# Editing a nanobody against an E. coli PapB/FocB regulator

The target is a PapB/FocB family fimbrial expression transcriptional regulator from Escherichia coli.

Target sequence: MDIQNRNKTYLNLLTSKHSMIYLSRGGVGHDHFWLLTELTSIRSEKMIRALYDYFVSGYLRSEICDMHGVSQSNLSLSIKKIQHTYKIVKALEHLN

Starting nanobody, numbered sequentially along the chain: EVQLVESGGGLVQAGGSLRLSCVASGIDISNHALAWYRQPPGNERDWVATIYRKRGTYADSVKGRFTVSRDNAKNTLYLQMNSLEPEDTATYYCWDYRAEIWGQGTLVTVSS

Computed backbone of the complex, before any changes:
Amino acid sequence: MDIQNRNKTYLNLLTSKHSMIYLSRGGVGHDHFWLLTELTSIRSEKMIRALYDYFVSGYLRSEICDMHGVSQSNLSLSIKKIQHTYKIVKALEHLN
Amino acid sequence: EVQLVESGGGLVQAGGSLRLSCVASGIDISNHALAWYRQPPGNERDWVATIYRKRGTYADSVKGRFTVSRDNAKNTLYLQMNSLEPEDTATYYCWDYRAEIWGQGTLVTVSS
Repeated sequence: MDIQNRNKTYLNLLTSKHSMIYLSRGGVGHDHFWLLTELTSIRSEKMIRALYDYFVSGYLRSEICDMHGVSQSNLSLSIKKIQHTYKIVKALEHLN
Repeated sequence: EVQLVESGGGLVQAGGSLRLSCVASGIDISNHALAWYRQPPGNERDWVATIYRKRGTYADSVKGRFTVSRDNAKNTLYLQMNSLEPEDTATYYCWDYRAEIWGQGTLVTVSS
């Protein structure tokens, strides 16, 4: 087994400037979203509903901010947390 | 007093149609995002559809069968349900995102 090649693959996935591992807006299933959220530290019910509208329902960030009264900066940070969690899950999948 | 009141539920045969209404009083909902949820017997409340301005979005299980709409002059949200299936049996609730209020619900029963 070549542990250095596996570590290079992991580092490439985590450090890639052109992330090929990405959750599409509106492209995430209900159960998939719920599991990803459980892996994060996000606890605000309002923010979780806003993230659902982004990842599952497919609303634009500006629409979600208007609908839910969340700030665009907080929404964008929370979207990044979900995207980062997904990248880690995919990186772990490569090691299994 | 701010209220949402659903109506239009009832017993219908599989393949049938119903139109639900949600009338708001004490608040103008014309620029609010509004949603329909449903609670099947013994289960949690599930999202069905949302309307924001002119755009409706739908849960996968109801796409192509259900249509959400609004009549701002009547301060009313609608859900047109076509090709109903026994799995659609639930109490249906409307939700106002900005006011953060639920209606009391209307029961829909779809018999096979």

All structures and binding outcomes here come from computation, and none from measurement.

## CDR2 and the surface around target Y59

Q: What does T50→G/Y97→F do to the starting design, our first incumbent?

A: Predicted affinity decreases sharply. Binder T50 in CDR2 rests against target Y59, and binder Y97 in CDR3 against target H68. The edits remove the first side chain and the hydroxyl of the second. No reliable complex emerges, so their effects cannot be separated.

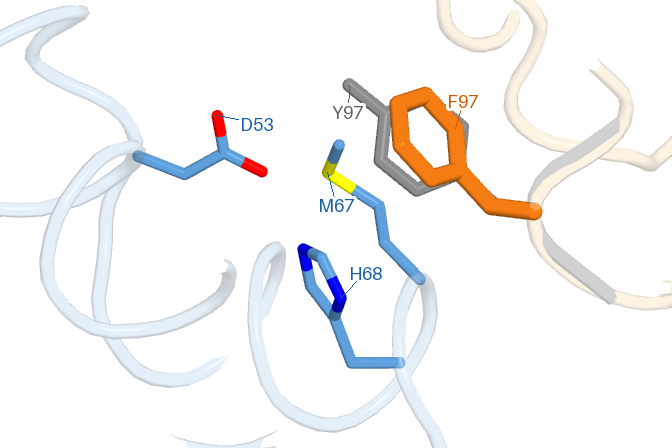
Y97→F overlaid on the incumbent's pose near target D53, M67 and H68, with the old side chain gray, the new one orange and target residues blue. These views use one predicted model apiece and draw its polar contacts as dashes; a bond that most other predictions lack is treated as absent in the text.

Q: How does T50→D/Y52→F fare?

A: It is strongly disfavored by the calculation, with no dependable pose. Binder Y52 lies against target Y59, E63, D66 and M67 and hydrogen-bonds to D66. Phenylalanine cannot make that bond, while aspartate at 50 brings negative charge toward an already acidic patch. Either could contribute.

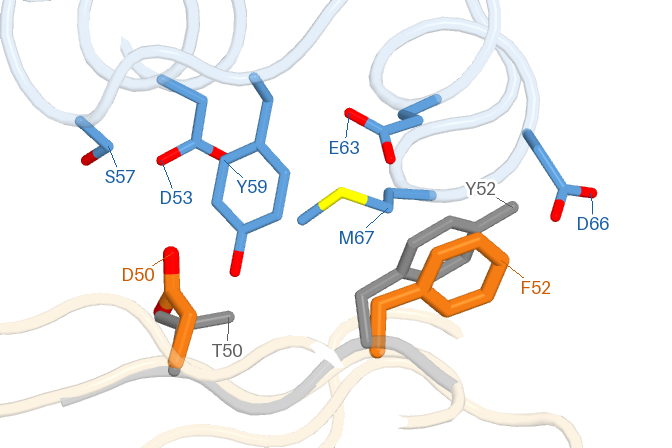
T50→D/Y52→F overlaid on the incumbent's pose, with target D53, S57, Y59, E63, D66 and M67.

Q: What about Y52→H/R55→G?

A: Computed binding goes far down. In the incumbent, binder R55 forms a salt bridge with target E63, leans on Y59 and hydrogen-bonds to the G58 backbone. Glycine offers none of these side-chain contacts, and histidine shrinks the ring at 52. Together they leave the binder's placement uncertain.

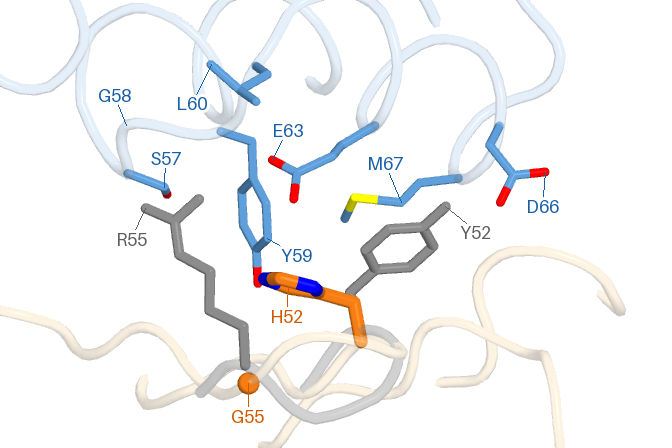
Y52→H/R55→G overlaid on the incumbent's pose, with target residues including G58, Y59, E63, D66 and M67.

Q: What happens with I51→N/R53→S/R55→G?

A: The result is a large predicted loss, again without a trustworthy pose. Binder I51 only grazes target Y59, but R53 pairs with target D66 and R55 with target E63. Stripping positive charge from a loop that faces acids is a plausible cause, though no edit is isolated. The starting design remains the incumbent.

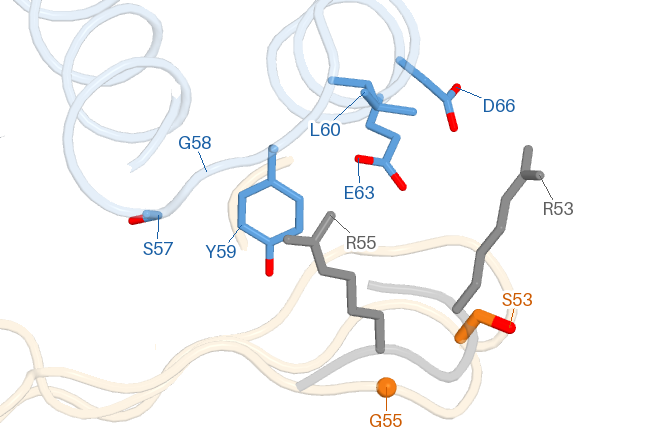
R53→S and R55→G overlaid on the incumbent's pose, with target residues including Y59, E63 and D66.

## CDR3 and target M67 and H68

Q: What does Y97→L do alone?

A: Predicted affinity increases, and this design becomes the incumbent. The tyrosine touches target H68, whereas leucine reaches both H68 and M67, whose greasy side chain is a natural partner. Binder E100 also comes to rest against target K46, although binder R53 loses its salt bridge to target D66. Leucine may let CDR3 settle more snugly than tyrosine does.

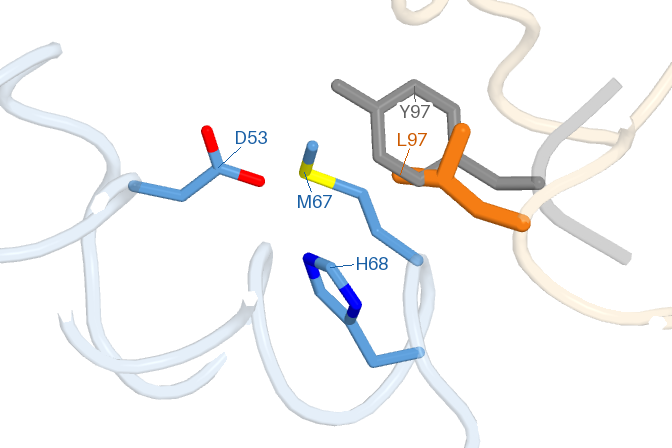
Y97→L beside target D53, M67 and H68.

Q: With L97 in place, how does T57→A/W95→L/R98→K compare?

A: It is favored by the calculation, and all three edits carry forward. In CDR3, binder K98 keeps the arginine's salt bridge and backbone contact with target D66, and adds a backbone-to-backbone hydrogen bond with M67 and packing against G69. Binder L95 lies against target R49, as the tryptophan does before it.

In CDR2, binder A57 gives up the threonine's hydrogen bond to target Y59 but stays in contact, while binder T50 and R55 gain backbone hydrogen bonds with Y59. Framework W47 now meets target S57. Smaller side chains may allow a closer approach, but the credit belongs to the group.

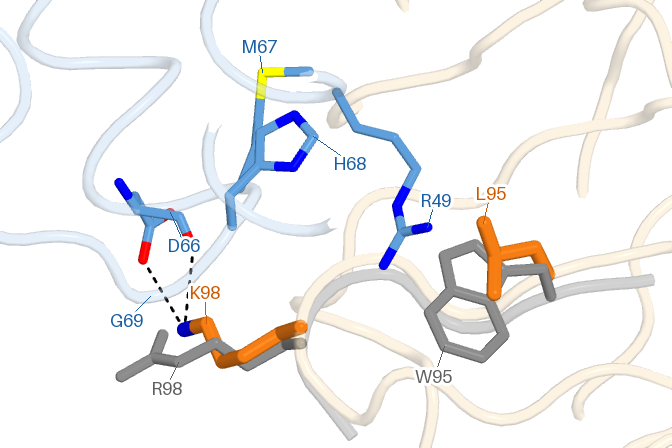
W95→L and R98→K with target R49, D66, M67, H68 and G69.

## CDR1 and the flanking loops

Q: What follows from A33→G/R55→K?

A: Computed binding goes up, making this the new incumbent. In CDR1, binder A33 packs against target M67, whereas glycine forms a backbone-to-backbone hydrogen bond with it. Binder K55 retains the arginine's contacts with target Y59 and its salt bridge to E63, and now also packs along E63.

Elsewhere, binder L97 and K98 gain backbone hydrogen bonds with target K46, and K98 reaches target H68, while binder W47 leaves target S57. This suggests a small reseating of the whole binder, which either edit could drive.

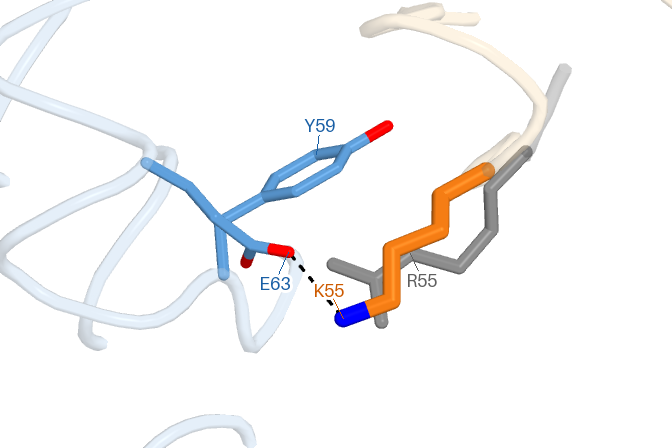
R55→K next to target Y59 and E63.

Q: What is the effect of G33→F?

A: It brings a large predicted loss, and no convincing complex forms. The incumbent's backbone at 33 lies within hydrogen-bonding distance of target M67, so there is probably no room for a phenyl ring.

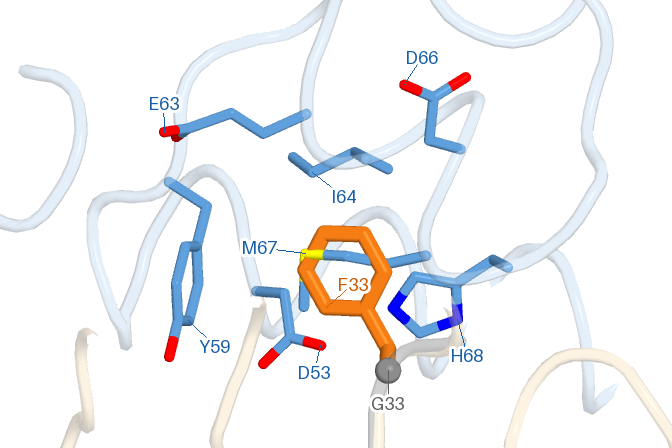
G33→F overlaid on the incumbent's pose, with target residues including Y59, I64, M67 and H68.

Q: How does T50→G/E100→K turn out?

A: Predicted affinity decreases steeply, and the pose is unresolved. In the incumbent, binder E100 forms salt bridges with target K46 and R49, so lysine would replace attraction with repulsion. Glycine at 50 also removes a side chain that supports target Y59. Both changes could matter.

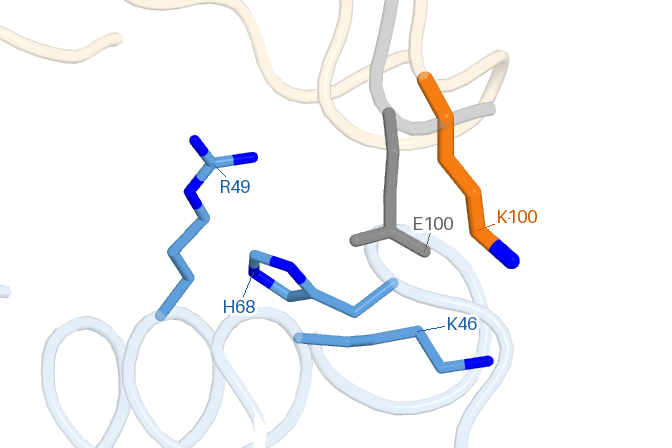
E100→K near target K46, R49 and H68.

Q: And G33→S?

A: The calculation strongly disfavors it. Binder S33 touches target M67, but the glycine's backbone hydrogen bond is gone, as is the one between binder L97 and target K46. Binder W47 returns to target S57. Even a small side chain seems enough to shift the binder out of its closer seating.

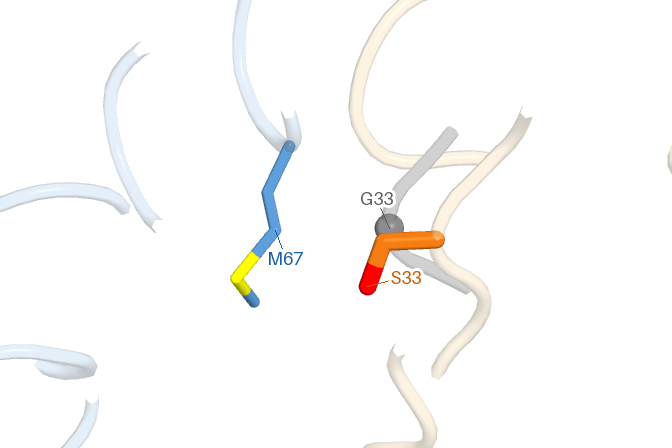
G33→S beside target M67.

## Binder position 52 and the CDR3 face toward target K46 and R49

Q: What does Y52→E do on the binder?

A: Computed binding goes down heavily, with no credible pose. The edit removes a ring that spans target Y59, E63, D66 and M67 and puts a carboxylate beside the target's acids. Lost packing and charge repulsion are both likely reasons.

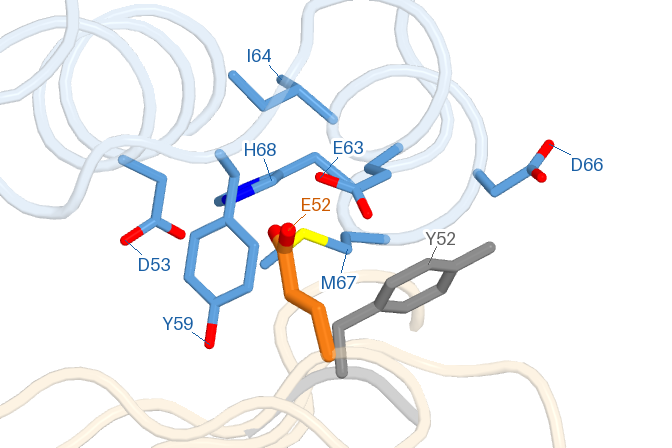
Binder Y52→E overlaid on the incumbent's pose, with target residues including Y59, E63, D66 and M67.

Q: How does L95→Q compare with the incumbent?

A: It gives a large predicted loss. Binder Q95 lies against target R49 just as leucine does, so the contacts do not explain the result. Since tryptophan and leucine both serve here in incumbents, the position may prefer a hydrophobic side chain.

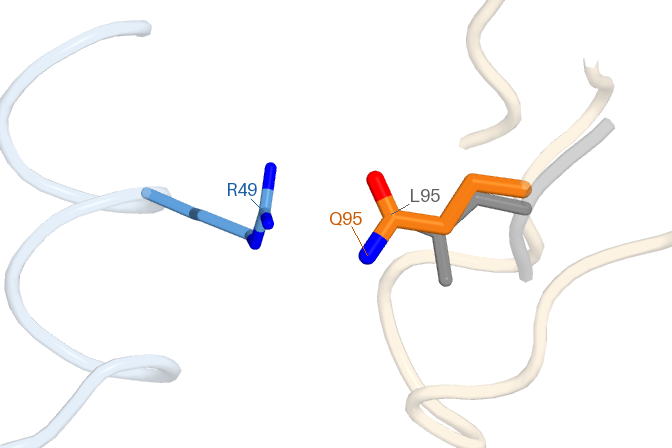
L95→Q beside target R49.

Q: What comes of I51→T/L97→I/E100→S?

A: Predicted affinity decreases greatly. Binder T51 stays at the fringe of target Y59, and I97 contacts target M67 and H68 but lacks the leucine's backbone hydrogen bond with K46. Binder S100 merely brushes target R49, without the glutamate's salt bridges. Binder G33 and K98 lose backbone bonds to target M67 and K46 respectively, and binder L95 leaves R49. CDR3 appears to loosen, though no single edit can be blamed.

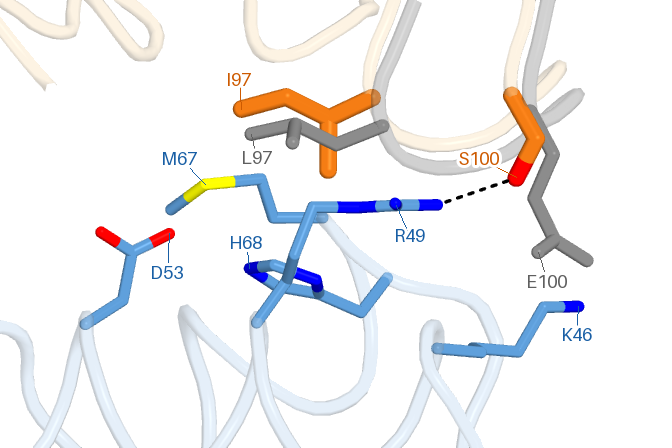
L97→I and E100→S with target K46, R49, D53, M67 and H68.

Q: What about Y52→W/G56→N/L95→Y?

A: This design is heavily disfavored by the calculation. Binder W52 keeps contact with target E63, D66 and M67 but loses Y59 and the hydrogen bond to D66. Binder N56, like the glycine, hardly reaches target Y59. Binder Y95 adds a hydrogen bond to target R49, yet the backbone bonds from binder G33 to target M67, and from L97 and K98 to target K46, disappear. The added bulk may hold the proteins apart.

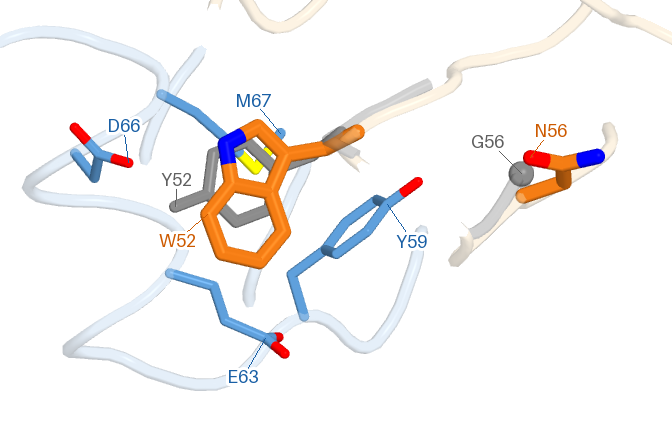
Y52→W and G56→N with target Y59, E63, D66 and M67.

Q: Where does I51→R/E100→K land?

A: Computed binding goes a long way down. Binder R51, like the isoleucine, is marginal to target Y59. Binder K100 sits against target K46, positive against positive, with the salt bridges gone, and binder L97 loses its backbone bond to K46. Charge reversal is the obvious suspect, although R51 could contribute.

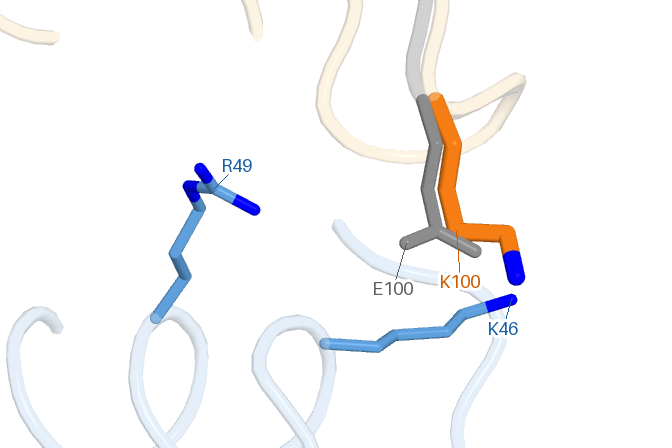
E100→K facing target K46 and R49.

Q: What does Y52→F/L97→F do?

A: Predicted affinity is essentially unchanged, and the incumbent stays. Binder F52 keeps the tyrosine's packing without its hydrogen bond to target D66. Binder F97 keeps the leucine's contacts with target K46 and H68 and reaches R49, while binder E100 loses its salt bridge to R49. The ring at 52 seems to matter more than the hydroxyl, unless the edits offset each other. Their tolerance here also points toward position 50 in the first two designs, though the background differs.

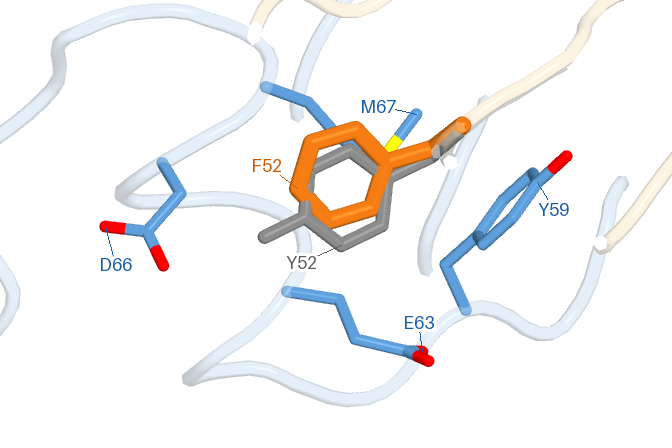
Binder Y52→F against target Y59, E63, D66 and M67.

Q: How does E100→H fare?

A: It produces a predicted loss. Binder H100 still lies against target K46, but the salt bridges to K46 and R49 vanish, along with binder L97's backbone bond to K46. Histidine is mostly neutral, so this isolated edit suggests that the negative charge itself is useful.

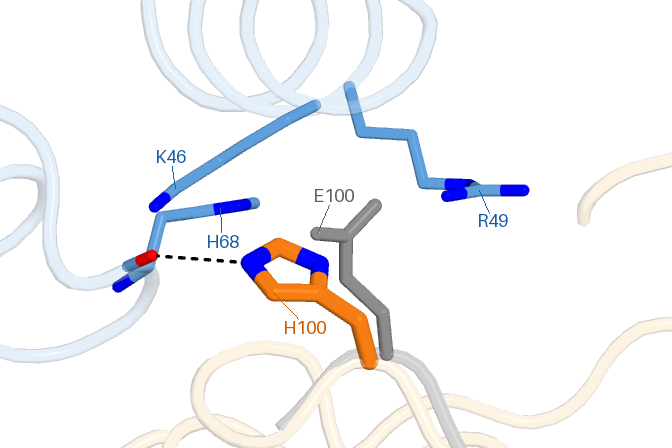
E100→H near target K46, R49 and H68.

## The whole interface

The best design carries A33→G/R55→K/T57→A/W95→L/Y97→L/R98→K. It shows a large predicted gain over the start, and its interface is modelled with confidence.

Final sequence: EVQLVESGGGLVQAGGSLRLSCVASGIDISNHGLAWYRQPPGNERDWVATIYRKKGAYADSVKGRFTVSRDNAKNTLYLQMNSLEPEDTATYYCLDLKAEIWGQGTLVTVSS

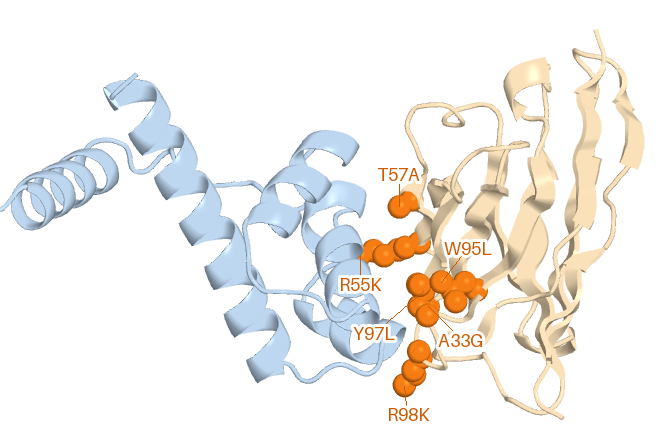
The final complex, with the target pale blue, the binder pale orange and side chains that differ from the start as orange spheres.

The predictions favor a binder that matches the target's charges and approaches closely enough for backbone hydrogen bonds. The acidic patch at target E63 and D66 is met by binder K55 and K98, and the basic patch at target K46 and R49 by binder E100. Between them, target Y59, M67 and H68 supply packing surface.

On the binder, the calculation prefers glycine at 33 for the close approach to target M67, and a tyrosine or phenylalanine ring at 52. T50 and A57 rest on target Y59, while framework W47 covers the target's own Y52. Leucine suits 95, against target R49, and 97, against target H68, where phenylalanine also appears tolerable.

The edits to avoid, by these predictions, are added bulk at 33, an acid at 52, glutamine at 95 and loss of the negative charge at 100. Replacing T50 or putting glycine at 55 also looks risky, though those changes appear only alongside others.